Biochemist: Which surface of the target, the SlyB protein from Hoylesella, does this 64-residue minibinder cover?

The target sequence is: MKKLFLASLMMLSLSTVCLAQGDSKMESMKEQQKVLKLNTKLNGLRMDYQKAIQETAELQQKAAEANAKANSSTTAASYSTSDASATAKVAKERAKVLKKVKKANDKLAKSQKKVKTLEKKIRDTEAELAKLDEKIQFVDQ

The starting binder is: MLERMERQLERLMKKLKRLIKKQAEAAPKTGTPSNEYIDEEMELVEEIAELAKDLERFMRIMSA

Predicted starting complex, target first:
């Protein structure tokens, strides 16, 4: 259905464009070159997007593991003034766990922002292509 | 001196207990981890570790 509609529009516009065929040919060639550039850009953005999605999934798992370790190792009952050596050891291990959680959370947040930026760039590039594809179909038979 | 160090360690441990409770009450509903209380807890835990280590050193010196 959509292909038949596009073919009909192309046939209708051909007869109205022949008076400016010389200028139209140069303009169509420039627009086709821009479409190729935008498609190359879009392919690169989609590859970066897939890589960022995979990286975010890996970082989400690492953040979940770090938080789970932090939740399983927390107890106020482990801290005692009667055993300073044990308290120092438990506090040191807790600090290490918290550093891992913070690092994992920060990496995840940065990766999520990267995904959102790529999504916007992809949407903007797709919209630009849609405008050019519409123009090309009306001019180029 | 020993008693002062033990009282200070007790105060820090009580503060940590309150902070952990506050962190649990503020936990994000979406499941996304928050760094808001992690920095504060980390500083407190490091202070506890340092004081506990100093207390251990002091007791070892007094026994020599």
């Amino acid at each position: 259905m959509k292909k038949l509609f596009l073919a009909s529009l192309m046939m209708l516009s051909l007869s109205t464009v022949c008076l400016a065929q010389g200028d139209s040919k140069m303009e169509s060639m420039k627009e086709q070159q821009k479409v190729l550039k935008l498609n190359t850009k879009l392919n690169g953005l989609r590859m970066d997007y897939q890589k960022a999605i995979q990286e975010t999934a890996e970082l989400q798992q690492k953040a979940a593991e770090a938080n789970a370790k932090a939740n399983s190792s927390t107890t106020a009952a482990s801290y005692s003034t009667s055993d300073a050596s044990a308290t120092a050891k438990v506090a040191k291990e807790r600090a290490k766990v918290l550093k891992k959680v913070k690092k994992a959370n920060d990496k995840l947040a940065k990766s999520q922002k990267k995904v959102k930026t790529l999504e916007k760039k992809i949407r903007d590039t797709e919209a630009e292509l849609a405008k050019l594809d519409e123009k090309i179909q009306f001019v180029d038979q | 001196m020993l008693e002062r160090m033990e009282r200070q360690l007790e105060r820090l441990m009580k503060k940590l207990k309150r902070l952990i409770k506050k962190q649990a009450e503020a936990a994000p509903k979406t499941g996304t981890p928050s760094n808001e209380y992690i920095d504060e807890e980390m500083e407190l835990v490091e202070e506890i570790a340092e004081l506990a280590k100093d207390l251990e050193r002091f007791m070892r010196i007094m026994s020599a």

Structural biologist: It covers one face of a target helix and the loop before it. Every structure and binding outcome here is a computed prediction, not a measurement.

The binder's second helix runs along the target's alanine-rich stretch of A84, A88, A91 and A95, and over L98 and V101, with the positively charged R94, K99 and K102 alongside. Its first helix meets the target loop at Y79, S80 and T81, while its connecting loop lies near target N67 and N105.

Biochemist: With the starting design as the incumbent, how does E41→D + M42→F + A52→E in the second helix fare?

Structural biologist: It is predicted to bind far more weakly. In the incumbent, binder E41 forms a salt bridge with target R94, M42 rests against target L98 and K99, and A52 against target T87 and A88. The mutant cannot be placed reliably, so its contacts are unknown and no single mutation can be blamed.

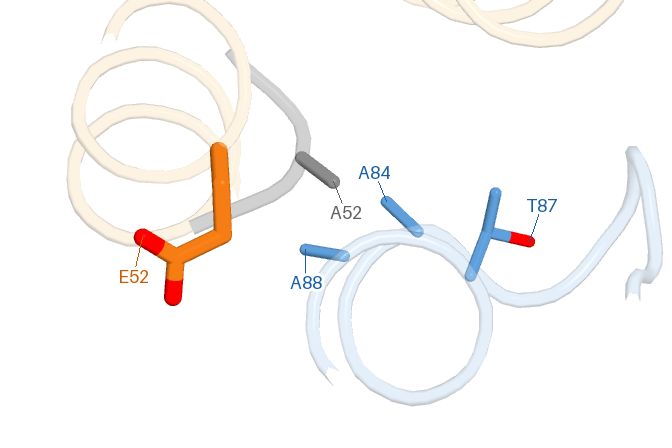
A52→E beside target A84, T87 and A88, with the old side chain gray, the new one orange and target residues blue. Here and below, any dashes link polar atoms that lie close in one sampled model; the description keeps to bonds found in a majority of the models.

Biochemist: What about N35→Y, at the start of that helix?

Structural biologist: The prediction is about level, so the incumbent stays. Asparagine hydrogen-bonds to target N105 and D106, whereas tyrosine lies against target A70, N71 and L98 and hydrogen-bonds to R94. One set of interactions apparently substitutes for another.

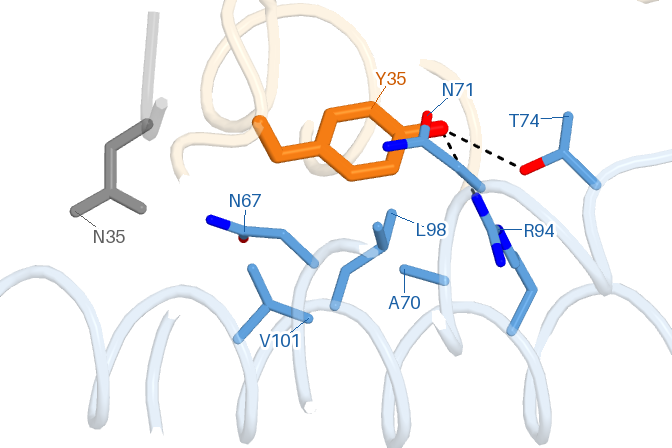
N35→Y with target A70, N71, R94 and L98, the old binder superimposed on the new pose.

Biochemist: And I48→M + L55→I, farther along?

Structural biologist: Predicted binding is essentially unchanged, and neither is kept. Binder I48 only grazes target T87 and A91, while the longer methionine reaches target Y79 without evident benefit. At binder position 55, either isomer covers target A84.

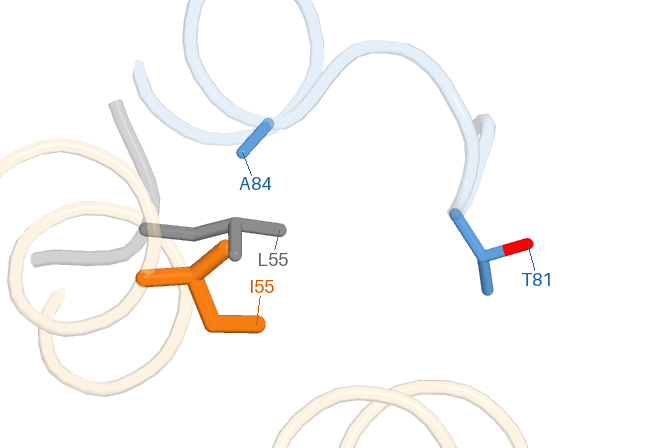
L55→I near target T81 and A84.

Biochemist: What happens with M13→W + D39→N + E41→D, spanning both helices?

Structural biologist: It ties in the prediction, leaving the incumbent in place. Tryptophan keeps methionine's contact with target Y79 and exchanges S80 for T74. Binder N39 offers target K102 a hydrogen bond in place of a salt bridge, and the shorter D41 still pairs with target R94. Gains and losses could be cancelling.

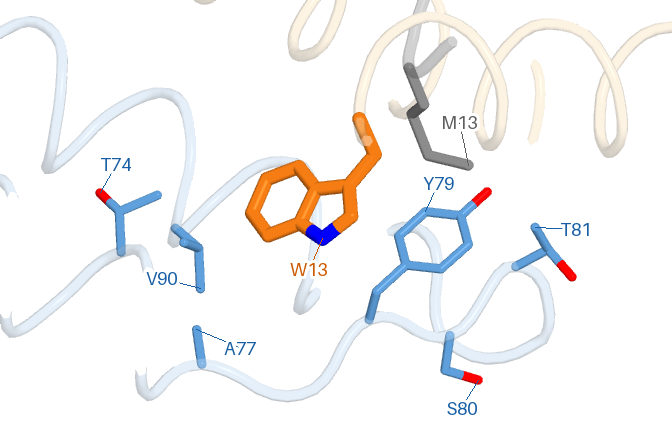
M13→W among target T74, Y79, S80 and T81.

Biochemist: How about A52→V alone?

Structural biologist: That mutant is predicted to bind worse. Valine touches target A84 and A88, where alanine touches T87 and A88, and binder L55 and E56 lose their hold on target A84 and S85. The helices probably approach too closely here to accommodate a branched side chain.

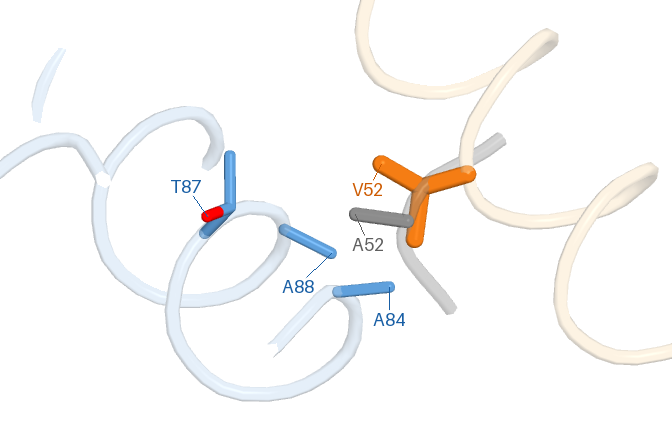
A52→V facing target A84, T87 and A88.

Biochemist: And N35→Y + A52→N?

Structural biologist: It comes out far behind in the prediction, with no dependable binding arrangement to inspect. Since N35→Y alone is neutral, suspicion falls on A52→N or the combination. A larger, polar group may be hard to bury against target T87 and A88.

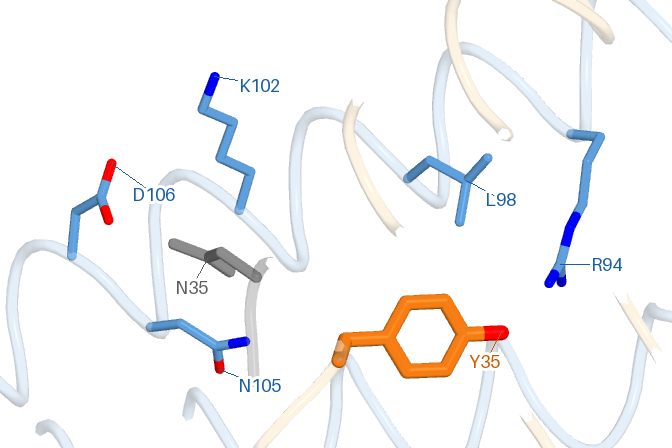
N35→Y near target K102, N105 and D106, with the mutant overlaid on the incumbent's pose.

Biochemist: What does L9→I + N35→W + A49→L do?

Structural biologist: Predicted binding is much weaker, and the binder's placement is uncertain. In the incumbent, L9 touches target T81, N35 bonds to target N105 and D106, and A49 sits against target A91. Leucine might crowd that alanine pairing, but the three effects cannot be separated.

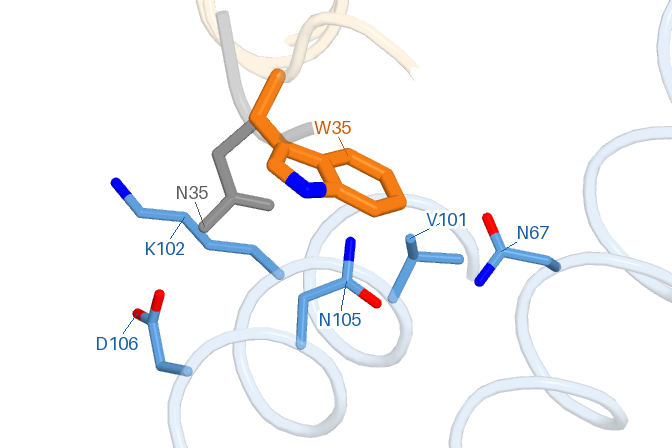
N35→W near target V101, N105 and D106, with the mutant overlaid on the incumbent's pose.

Biochemist: How does E10→Q + A52→G compare?

Structural biologist: It is predicted to bind about as well, and is not adopted. Binder residue 10 touches target T81 with or without its charge. Glycine gives up alanine's packing and merely brushes target A84 and A88, suggesting that position 52 tolerates losing bulk better than gaining it.

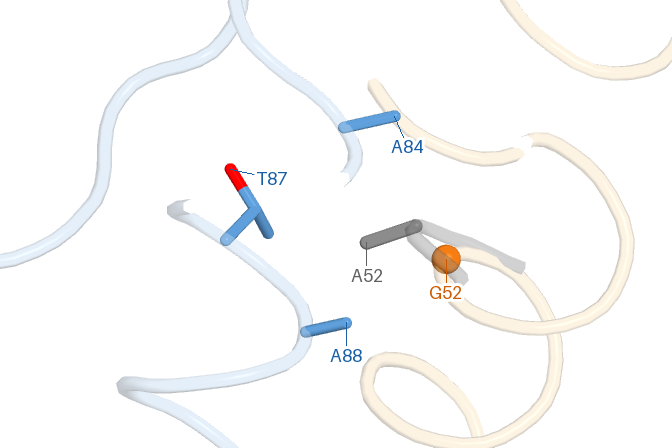
A52→G opposite target A84, T87 and A88.

Biochemist: What about V45→Y + E46→W + E56→L, all in the second helix?

Structural biologist: This one is predicted to bind more weakly. Tyrosine retains valine's contacts with target A91, R94 and A95 and adds Y79 and L98. Tryptophan lies on target K92 and A95, where glutamate hardly reaches A95, and binder residue 56 still touches target S85. The broader contact does not explain the loss, though removing acids near a lysine-rich surface may contribute.

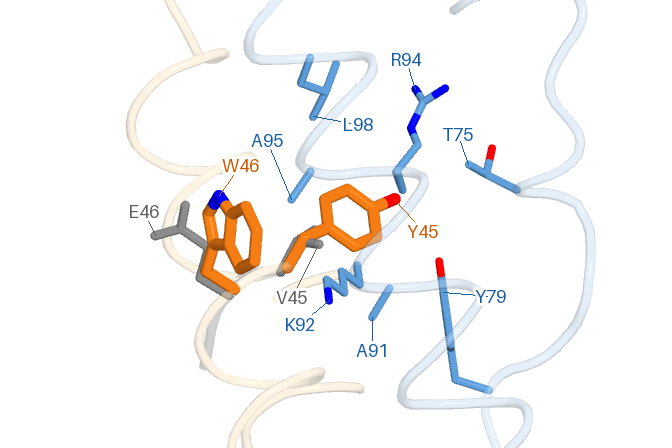
V45→Y + E46→W with target Y79, A91, K92, R94, A95 and L98.

Biochemist: And N35→P + M59→V?

Structural biologist: There is no real predicted change, so the incumbent stands. Proline gives up the hydrogen bonds to target N105 and D106, which suggests they are dispensable. Neither side chain at binder position 59 engages the target consistently.

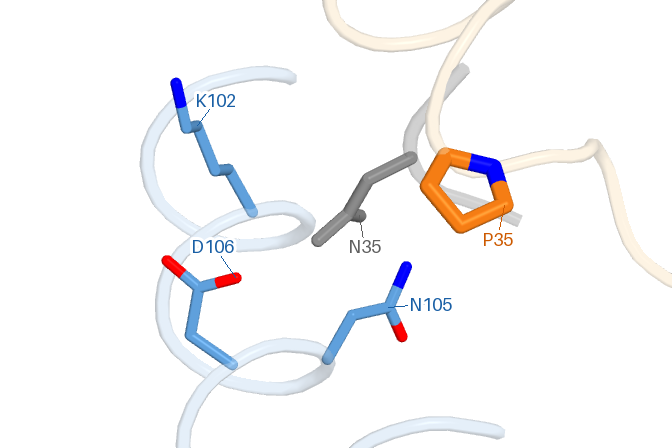
N35→P beside target K102, N105 and D106.

Biochemist: What comes of V45→F + E46→F?

Structural biologist: The pair comes out behind in the prediction. Binder F45 gains target Y79 and L98 but leaves A95, which F46 now covers. Meanwhile binder E41 loses its salt bridge to target R94 and its contact with L98. A ring at 45 may be too bulky for the space valine fills, although position 46 changes alongside it both times.

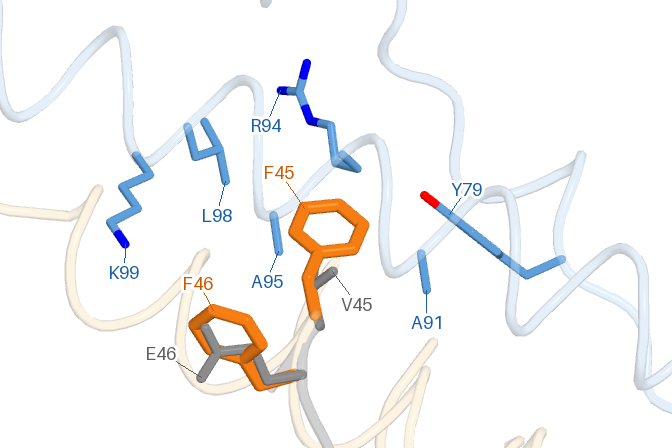
V45→F + E46→F with target Y79, A91, R94, A95 and L98.

Biochemist: How about I38→V + L55→V, toward opposite ends of that helix?

Structural biologist: It draws level in the prediction and is not carried forward. Binder V38 keeps isoleucine's contacts with target L98 and V101 and adds K102, while V55 still reaches target A84. Smaller aliphatic side chains seem sufficient at both sites.

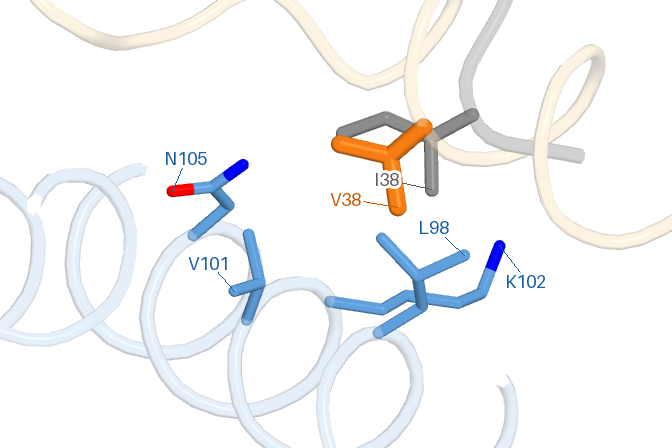
I38→V against target L98, V101 and K102.

Biochemist: And M42→L alone?

Structural biologist: It is predicted to bind more tightly and becomes the incumbent. Leucine keeps methionine's packing against target L98 and K99 and adds A95, while binder I48 gains target Y79. Leucine is branched and less flexible, so it plausibly fits this hydrophobic patch with less freedom to lose on binding.

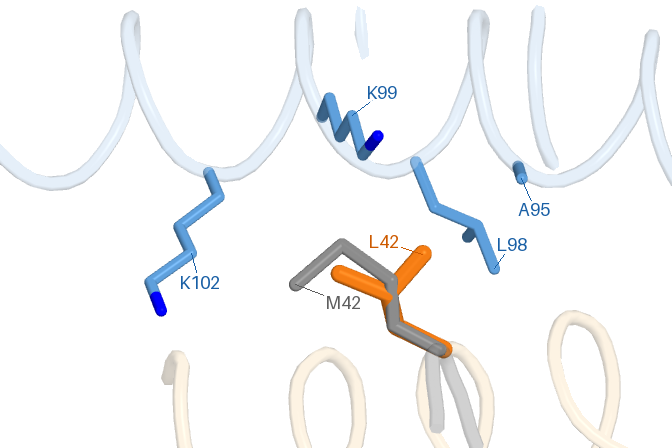
M42→L among target A95, L98, K99 and K102.

Biochemist: With L42 in place, what does D39→Y + V45→L do?

Structural biologist: It is predicted to bind far worse. Tyrosine still touches target K102 but cannot form aspartate's salt bridge. Leucine meets the same target residues as valine, yet binder A49 loses target A91 and E56 loses its hydrogen bond to target S85. Both lost charge pairing and extra bulk between the helices could matter.

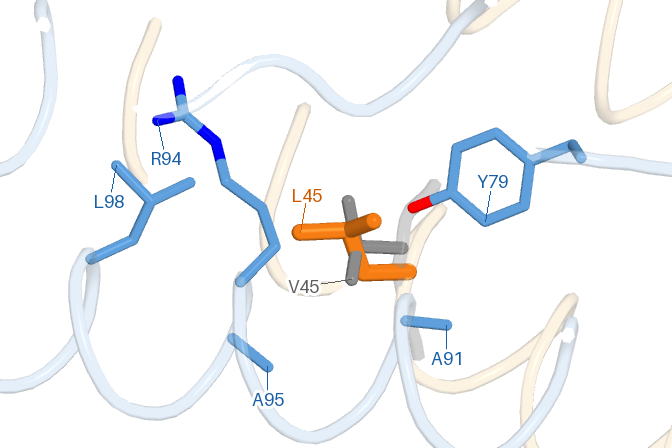
V45→L facing target A91, R94 and A95.

Biochemist: What about L9→H, in the first helix?

Structural biologist: This mutant falls behind in the prediction. Leucine rests on target T81, which histidine scarcely reaches. Binder M13 also loses target S80, L55 loses target A84, and E56 loses its hydrogen bond to target S85. A more polar ring may seat this end of the binder less well.

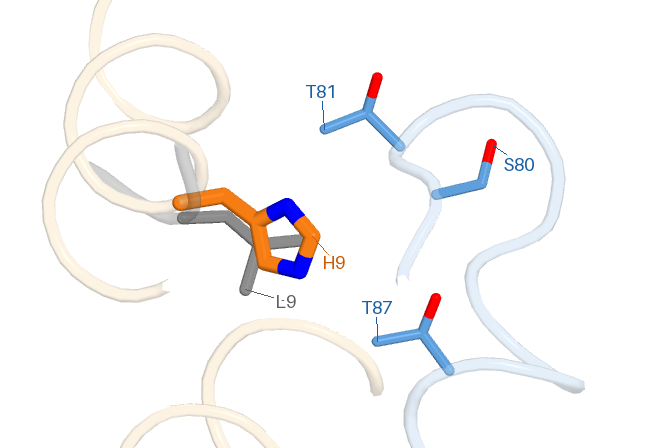
L9→H near target S80, T81 and T87.

Biochemist: And L9→W + E56→D?

Structural biologist: Weaker binding is predicted. Tryptophan spreads beyond target T81 to Y79, S80 and T87, while binder M13 loses target S80. The shorter aspartate touches target A84 and S85 without glutamate's hydrogen bond. Either mutation could be responsible.

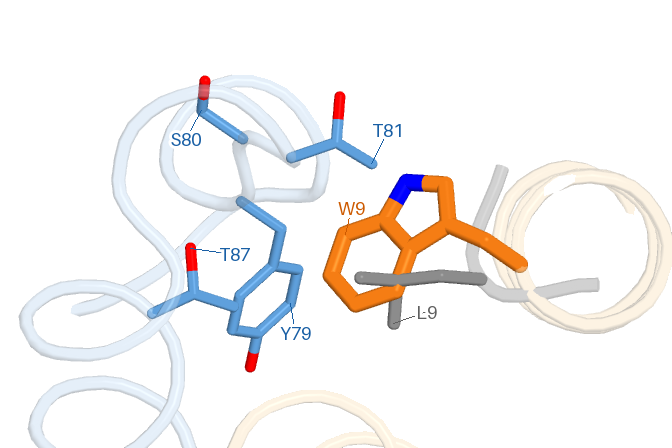
L9→W with target Y79, S80, T81 and T87.

Biochemist: How does L9→F + I38→M fare?

Structural biologist: The prediction puts it far behind. Phenylalanine keeps target T81 and adds T87, but methionine retains only V101 from isoleucine's hold on target L98 and V101. Binder P33 also loses target N67, and N35 its bond to target D106. Branching at 38 may help the packing, though this pair does not isolate it.

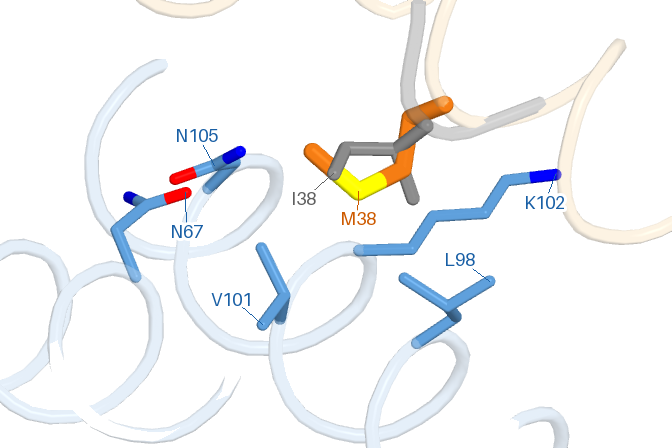
I38→M near target N67, L98, V101 and K102.

Biochemist: What about M13→K + G31→A, in the first helix and connecting loop?

Structural biologist: It comes out ahead in the prediction, and both mutations join L42 in the incumbent. Methionine lies across target Y79, S80 and T81, whereas lysine packs against Y79 and hydrogen-bonds to its backbone, as suits a long carbon chain with a polar tip. Binder L9 gains target Y79 and S80, and L16 gains target A76. Binder residue 31 makes no lasting contact either way, but alanine could stiffen the loop, so the credit belongs to the pair.

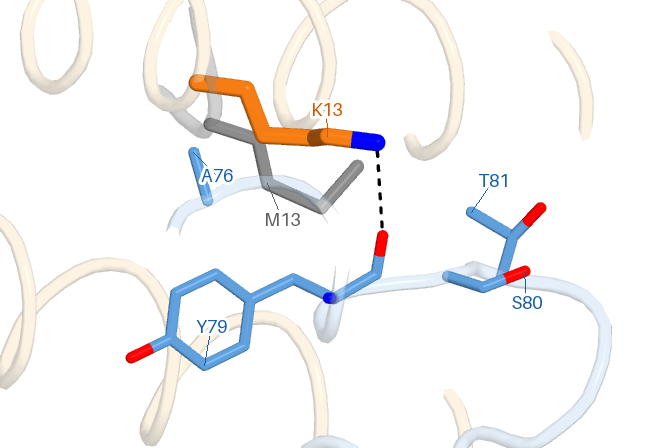
M13→K beside target A76, Y79, S80 and T81.

Biochemist: And T32→F + P33→L + K53→E, in the loop and second helix?

Structural biologist: This mutant is predicted to bind better and takes over as incumbent. Threonine hardly meets the target, while phenylalanine lies on target A63, A64 and N67. Binder residue 33 trades proline's packing on target N105 and L108 for backbone hydrogen bonds to N67 and N105, perhaps helped by the backbone NH that proline lacks. Binder K53 only skims target A88, whereas glutamate forms a salt bridge with target K92. Any of these could contribute.

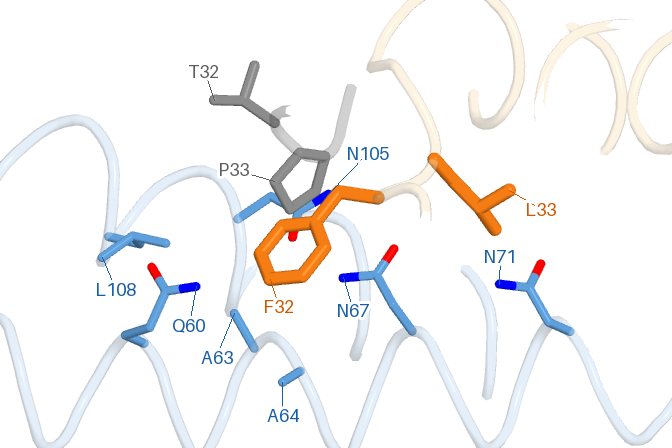
T32→F + P33→L with target A63, A64, N67 and N105, the old binder superimposed on the new pose.

Biochemist: Which design is best overall?

Structural biologist: The one carrying M13→K + G31→A + T32→F + P33→L + M42→L + K53→E. It is predicted to bind far more tightly than the starting design, and its interface is modelled with confidence.

Its sequence is: MLERMERQLERLKKKLKRLIKKQAEAAPKTAFLSNEYIDEELELVEEIAELAEDLERFMRIMSA

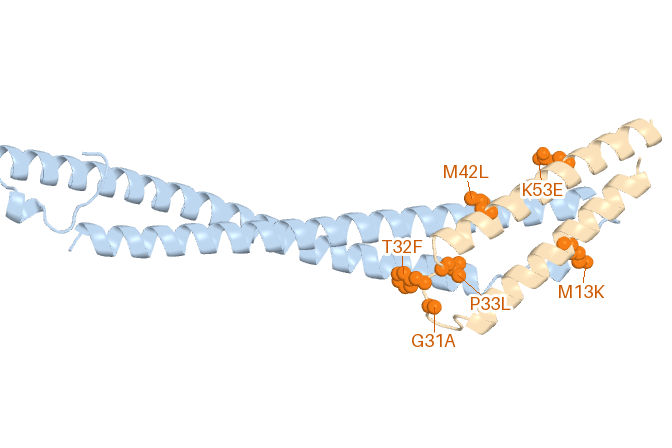
The whole final complex, with the target pale blue, the binder pale orange and side chains that differ from the start as orange spheres.

Biochemist: So what does this target want from a binder?

Structural biologist: The predictions favor a compact aliphatic stripe along the binder's second helix: isoleucine or valine at 38 against target L98 and V101, leucine at 42 over target A95 and L98, valine at 45, and small residues at 49 and 52 opposite the target's alanines. Only leucine at 42 shows a predicted gain in isolation.

Beside that stripe, the favored design places acids at binder positions 39, 41, 46 and 53, pairing with target K102, R94, K99 and K92 respectively, while binder E56 hydrogen-bonds to target S85. Leucine at 9 and lysine at 13 hold the target loop around Y79 and T81. The binder's own loop supplies an aromatic ring at 32 and backbone hydrogen bonds to the target's asparagines.

The predictions argue against anything larger than alanine at 52 and against histidine at 9. Less certainly, because the mutations come in combinations, they disfavor other rings at 9, extra bulk at 45 or 49, aromatics at 39 or 46, and methionine at 38. On this surface they favor close fit and complementary charge over simply touching more of the target.